Our target is Arabidopsis thaliana FAD synthetase 1, chloroplastic (RIBF1): AEGLSPVAGGIVALGKFDALHIGHRELAIQAARIGTPYLLSFVGLAEVLGWKPRAPIVAKCDRKRVLSSWASYCGNIAPVEFEIEFASVRHLNPQQFVEKLSRELRVCGVVAGENYRFGYRASGDASELVRLCKDFGISAYIINSVMDKNQVSVNTEEEDSKSKERGQVSSTRVRHALAAGDVRYVTELLGRPHRVISRTRTQDLTSKRGRISLQTSSLLNLPPGNGVYKACSLIVGDKHPISCKVIVDTSNLYIETEEERFHNSDESQEFQLLGIEFG

Our starting nanobody, numbered sequentially along its chain, is: ELQLVESGGGLVQAGGSLTVSCAASGRTFSDYAMGWSRQAPGKERELVAGITSGGSTYYADTVKGRFTISRDNAKNTLYLQMNSLKPEDTAMYYCAAKPSYWYDSYDDYDYWGQGTQVTVSG

Backbone model:
Amino acid sequence: AEGLSPVAGGIVALGKFDALHIGHRELAIQAARIGTPYLLSFVGLAEVLGWKPRAPIVAKCDRKRVLSSWASYCGNIAPVEFEIEFASVRHLNPQQFVEKLSRELRVCGVVAGENYRFGYRASGDASELVRLCKDFGISAYIINSVMDKNQVSVNTEEEDSKSKERGQVSSTRVRHALAAGDVRYVTELLGRPHRVISRTRTQDLTSKRGRISLQTSSLLNLPPGNGVYKACSLIVGDKHPISCKVIVDTSNLYIETEEERFHNSDESQEFQLLGIEFG
Amino acid sequence: ELQLVESGGGLVQAGGSLTVSCAASGRTFSDYAMGWSRQAPGKERELVAGITSGGSTYYADTVKGRFTISRDNAKNTLYLQMNSLKPEDTAMYYCAAKPSYWYDSYDDYDYWGQGTQVTVSG
Repeated sequence: AEGLSPVAGGIVALGKFDALHIGHRELAIQAARIGTPYLLSFVGLAEVLGWKPRAPIVAKCDRKRVLSSWASYCGNIAPVEFEIEFASVRHLNPQQFVEKLSRELRVCGVVAGENYRFGYRASGDASELVRLCKDFGISAYIINSVMDKNQVSVNTEEEDSKSKERGQVSSTRVRHALAAGDVRYVTELLGRPHRVISRTRTQDLTSKRGRISLQTSSLLNLPPGNGVYKACSLIVGDKHPISCKVIVDTSNLYIETEEERFHNSDESQEFQLLGIEFG
Repeated sequence: ELQLVESGGGLVQAGGSLTVSCAASGRTFSDYAMGWSRQAPGKERELVAGITSGGSTYYADTVKGRFTISRDNAKNTLYLQMNSLKPEDTAMYYCAAKPSYWYDSYDDYDYWGQGTQVTVSG
């Protein structure tokens, strides 16, 4: 290992970053206004805390694409994700964690939301983060929550008062919207269309009777709920997206398109990643 | 996996008091921040109180001074003591949990119970 951390001198956004939704994007934007933006993410949370495993909202292999899409908001520098094993920090108190940021990771500043909590048993809050960062020579910036607002289109004289806050944007809201099949609302929360990644056998990419059939067990991240989705795109390798209809049921995902064959550029690979974008 | 079961709801006269409880099982309760939310018919679910594993508490303005959230980590039980109850406190009350280790500002509660009905008459 080298003498300096990959985030040395940077501005790190603090959080979990599971959905990379518009609230997470705002933290990255604010970090980029101050310096070189990073997201500090934890891995291994479920194992350490004994959570039931859940399908991720963003496939791990797709996270870099999402972060690259934020470059235009971030001064043309895409934020970089730096991962820490949660087991290595779980028992640190708030002071010990800020000391690690300063002395081990050598960050210049941090950005966190107003409801951020950290340290063992969530014993530190945003005010304590600011105080401790001052003590250790790190800048700290607390960012207001991004609120989830209903967008209402009205054609009467009373149109401008119809927007209502539903509270803070959250990963739980994204999961509920996905389960309901409300891919338009998911797009609003994420600031992008939801993309599902499948690890698909290369031989299964050939359409049969106008349809590709995938098992939901091959998906690397959370699909929308059972239903028919007419305005989808299929992404195979680096090829141009293909318009398609997608039918989701409990065990299977069916892709209907006019294209007969989507892939055969490397027949030696048994599996290939397939992207399905909803809306 | 964490399971949450509420109890203690019922009918109470306005001005009265009631305690609801939430029993947690399946995982180490002390690793979770806990909360109570309520939902009246036709309304959105509202978080009324929260408590971290370290004991820091939060209350909605509508219940401050009347409700007290507490936890007993040895019994894996969350409590909400509700005093000076008003008819507008009538709702289904849900126990909720999220990991207490570290939050981003955009975390929400991941685990929910089935709810217990509180009805305030009069």

All the structures and binding effects that follow are predicted by computer, and none is measured at the bench.

## Round 1: Position 105

We begin with S105L in the binder's CDR3 loop, which scores above the starting design. The starting nanobody cannot be placed reliably on the target, whereas this one settles with L105 against target R117. Leucine may suit the greasy stem of that arginine, though we have no earlier contacts to compare. This becomes our reference, the design we build on.

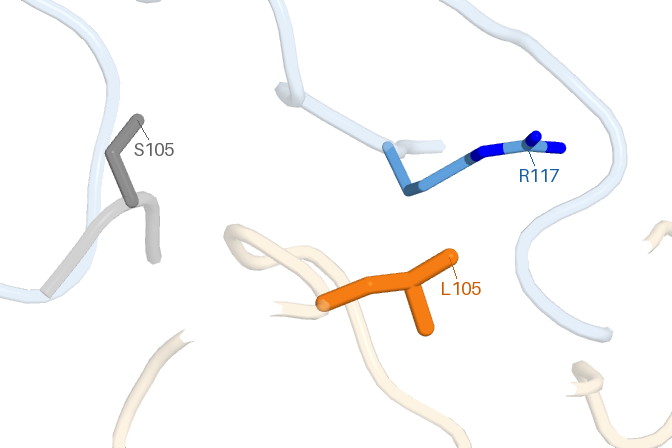
S105L beside target R117, with the old binder laid onto the new pose, the old side chain gray, the new one orange and the target blue. These views use one predicted model apiece and draw its polar contacts as dashes; the discussion ignores those that don't recur across predictions.

## Round 2: Positions 30 and 106

With S30E+Y106S, the modelled interaction stays about the same. In CDR1, S30 has no regular partner, while E30 forms a salt bridge with target R121. In CDR3, Y106 rests on target N115 and Q168, but serine only grazes Q168. Gain and loss may cancel, and we keep the reference.

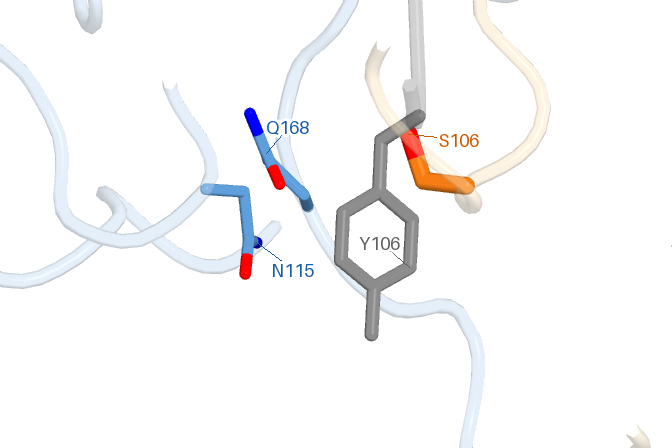
Y106S with target N115 and Q168.

## Round 3: Positions 105 and 106

L105Y+Y106S scores roughly level with the reference, which stays. Position 105 leaves target R117 for H21 and Q168, and hydrogen bonds to the backbone of target G23. Meanwhile position 106 loses most of its packing and binder W102 parts from target G119, so contacts seem to be traded rather than added.

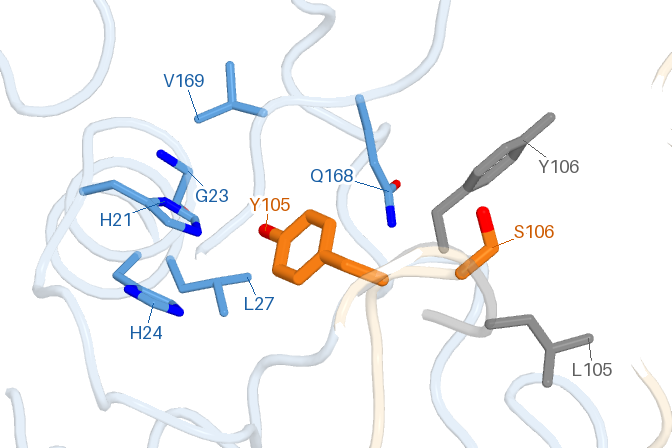
L105Y+Y106S near target H21, G23 and Q168, with the old binder overlaid on the new pose.

## Round 4: Positions 30, 56 and 105

S30E+S56D+L105S is predicted to be tolerated, without displacing the reference. E30 again pairs with target R121, and in CDR2, D56 turns serine's hydrogen bond with target R117 into a salt bridge. The binder shifts, and position 105 moves from target R117 to G113 and Q168. So leucine is dispensable here, perhaps because the new charge pairs compensate.

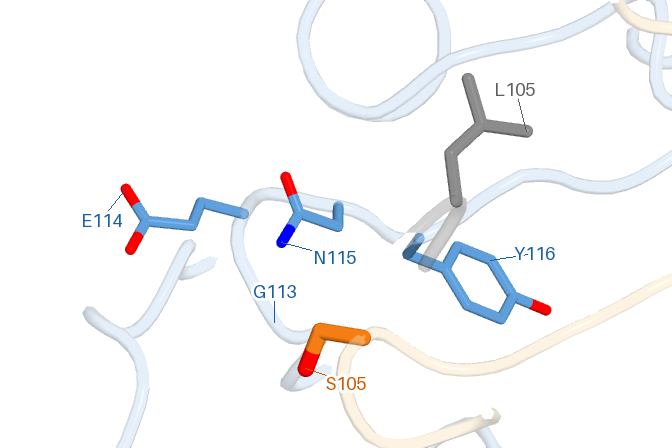
L105S near target G113, E114, N115 and Y116, with the old binder overlaid on the new pose.

## Round 5: Positions 106 and 108

Next comes Y106S+D108E, and the modelled interaction gets weaker. In the reference, D108 forms a salt bridge with target K16 and sits near the like-charged target D18, while Y106 lies against target N115 and Q168. The variant has no dependable placement and is dropped. The longer acid may fit poorly, but we cannot separate the two substitutions.

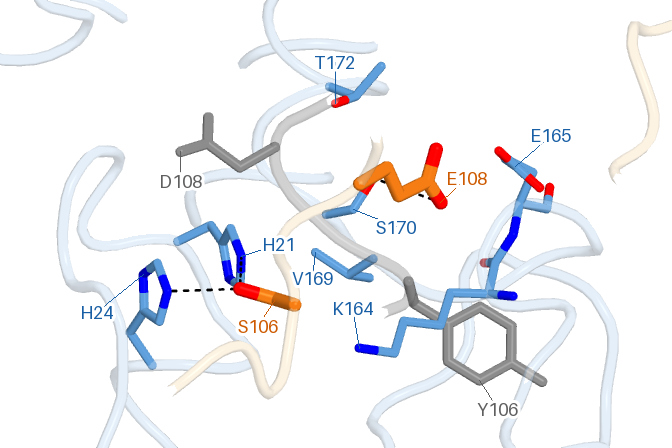
Y106S+D108E among target residues including H21, S170 and T172.

## Round 6: Positions 103 and 106

Y103F+Y106S is predicted to be advantageous and becomes the reference. Like the tyrosine before it, F103 in CDR3 nestles against target G15, K16, F42 and L45, with a main-chain hydrogen bond to target R117. S106 only brushes target N115 and Q168.

Why the gain? Removing a hydroxyl may suit the largely nonpolar pocket around position 103, and binder D107 no longer sits close to the acidic target D18. Both are plausible, but neither substitution is tested alone.

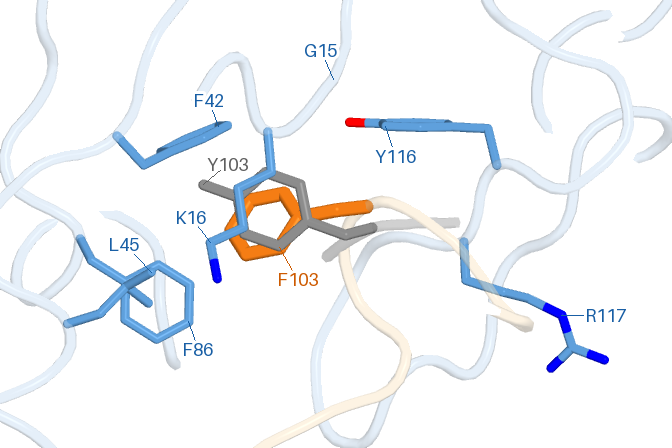
Y103F with target G15, K16, F42, L45 and R117.

## Round 7: Positions 56 and 103

S56D+F103Y scores below the reference and is set aside. S56 has no consistent partner in this reference, and D56 gains a salt bridge with target R117. Y103 keeps its main-chain bond but loses target G15 and F42. A poorer fit in the pocket may outweigh the added charge pair.

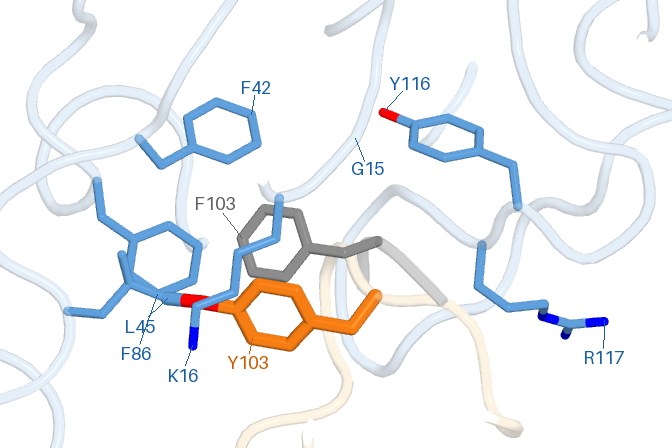
F103Y with target G15, K16, F42, L45 and R117.

## Round 8: Positions 98 and 103

K98R+F103Y is predicted to be damaging, so the reference holds. Beforehand, K98 at the base of CDR3 just reaches target W51, and F103 occupies its pocket. Afterwards, the binder's position is too uncertain for contacts to explain the result.

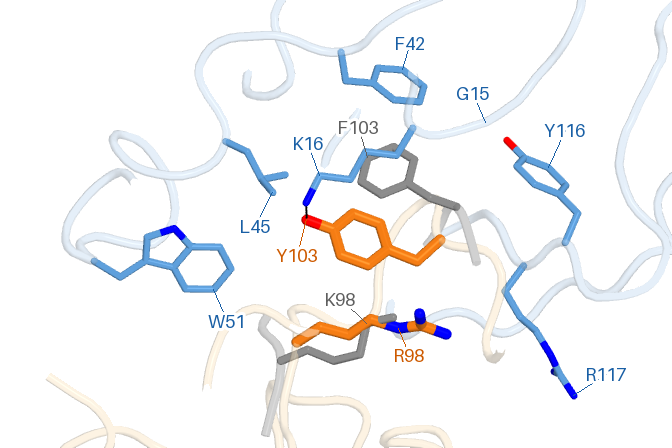
K98R+F103Y with target residues including F42, L45 and W51.

## Round 9: Positions 99 and 101

With P99M+Y101E in CDR3, the modelled interaction gets much stronger, and both substitutions are carried forward. P99 lies against target L49 and W51, while methionine keeps W51 and reaches L45 and A46 instead of L49. Y101 only skims target R117 and A122, while glutamate rests against target R121.

Methionine's nonpolar reach could help, and so could an acid among arginines, although no salt bridge appears there. This round alone cannot tell us which matters.

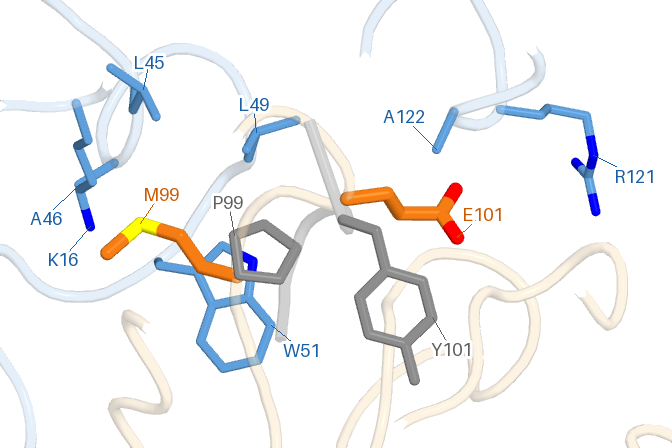
P99M+Y101E with target L45, A46, L49, W51, R121 and A122.

## Round 10: Position 103

F103E, on its own, scores below the reference and is discarded. Glutamate preserves the main-chain bond to target R117 and the contact with K16, but gives up G15, F42 and L45. Even with a lysine nearby, this pocket appears to prefer a nonpolar ring to a negative charge.

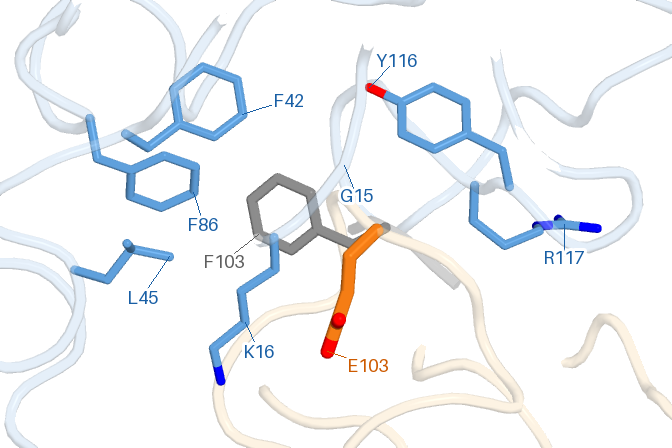
F103E with target G15, K16, F42, L45 and R117.

## Round 11: Position 99

The reversion M99P is predicted to be advantageous, giving us a new reference. Proline retains target W51 and lets go of L45 and A46, while binder W112 gains a hydrogen bond to target H176. The local contacts do not explain the gain, though proline may steady the loop.

Notice that this design differs from the round 6 reference only by Y101E. We can therefore credit that substitution with the large predicted improvement.

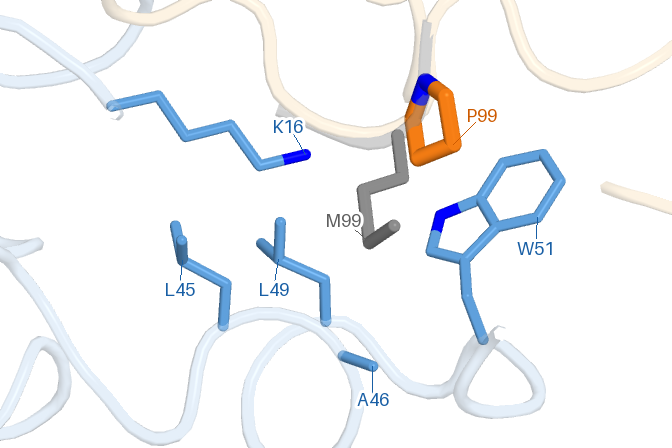
M99P with target L45, A46, L49 and W51.

## Round 12: Positions 98, 101 and 103

K98G+E101Y+F103Y scores far below the reference, which we keep. Position 98 goes from no lasting contact to a faint one with target W51. E101 only skims target R117 and A122 in this reference, whereas Y101 presses against target F86, Y120 and R121. Y103, however, loses its pocket packing and keeps just the main-chain bond, while binder L2 and R27 come away from target W51. The bulk at 101 may gain its contacts at the expense of more useful ones.

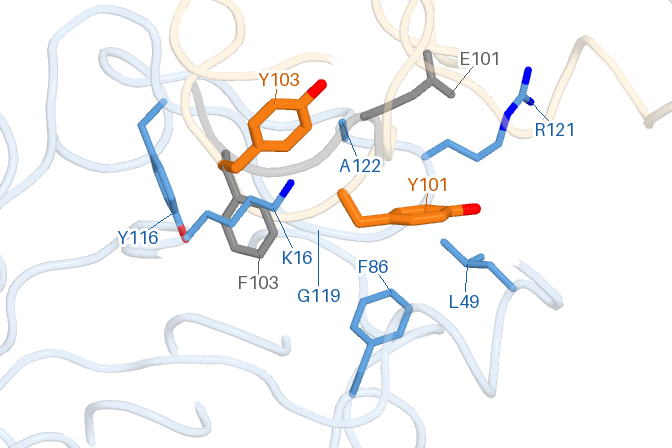
E101Y+F103Y with target K16, F86, R121 and A122.

## Round 13: Positions 99, 101 and 103

Under P99L+E101Y+F103Y, the modelled interaction gets much weaker, and the reference stands. L99 adds target L49 to proline's contact with W51, and Y101 engages target F86, F118, R121 and A122. But Y103 slips off target F42 and L45, and binder R27 loses its hold on target L49, G50 and W51. Again, extra packing at 101 accompanies a less well seated ring at 103.

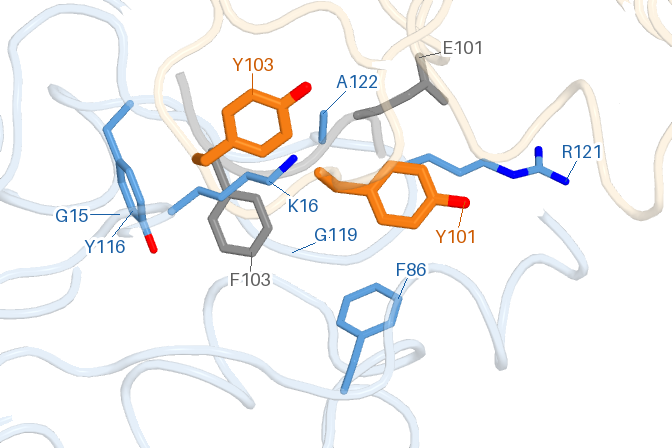
E101Y+F103Y with target G15, K16, F86, R121 and A122.

## Round 14: Positions 53, 101 and 103

S53Y+E101Y+F103Y is predicted to be severely damaging and is not kept. In CDR2, the previously unengaged position 53 now meets target R121, and Y101 spreads over target L49, F86, Y120 and R121. Y103 retains only its main-chain bond, while binder L2, R27 and Y32 lose target W51. Rounds 12 to 14 share E101Y+F103Y, making that pair the likely cause of their large losses.

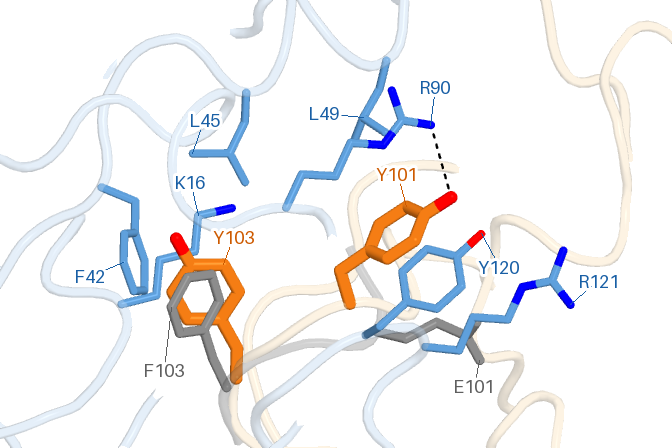
E101Y+F103Y with target F42, L45, L49, Y120 and R121.

## What the target wants

The best design comes from round 11, carries Y101E+Y103F+S105L+Y106S, and scores far above the start with a confidently modelled interface: ELQLVESGGGLVQAGGSLTVSCAASGRTFSDYAMGWSRQAPGKERELVAGITSGGSTYYADTVKGRFTISRDNAKNTLYLQMNSLKPEDTAMYYCAAKPSEWFDLSDDYDYWGQGTQVTVSG

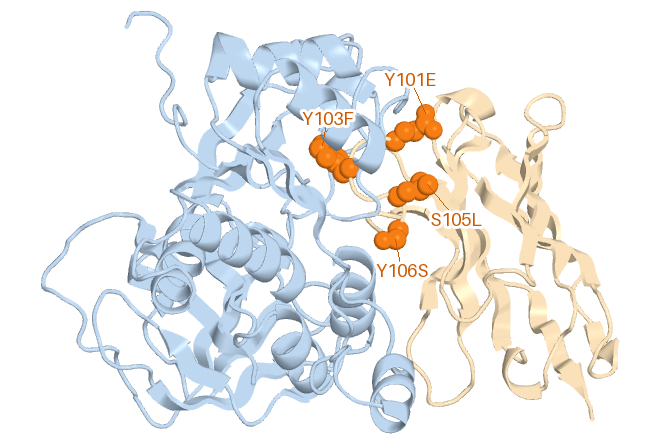
The whole final complex, with the target pale blue, the binder pale orange and the side chains that differ from the start as orange spheres.

The predictions favor an interface carried by CDR3, with aromatic side chains at its center. Binder W102 lies among target F86, V89, F97 and F118, and binder F103 sits against target G15, K16, F42 and L45. Around them, binder L2, R27, Y32, P99 and Y111 gather on target W51, binder D107 hydrogen bonds to target S171 and T172, and binder D110 pairs with target R54. Most of these positions are never varied, so their importance is inferred from the structure.

Among the varied positions, the predictions favor glutamate over tyrosine at 101, near the target's arginines, along with phenylalanine at 103 and proline over methionine at 99. Leucine at 105 helps initially but is replaceable in combination, and the case for serine at 106 is unresolved.

They argue against a charge at 103, probably a hydroxyl there too, and especially against tyrosines at both 101 and 103. Variants adding salt bridges from binder positions 30 or 56 bring no net predicted gain. So keep the ring at 103 seated and target W51 covered, and be wary of new contacts that come at their expense.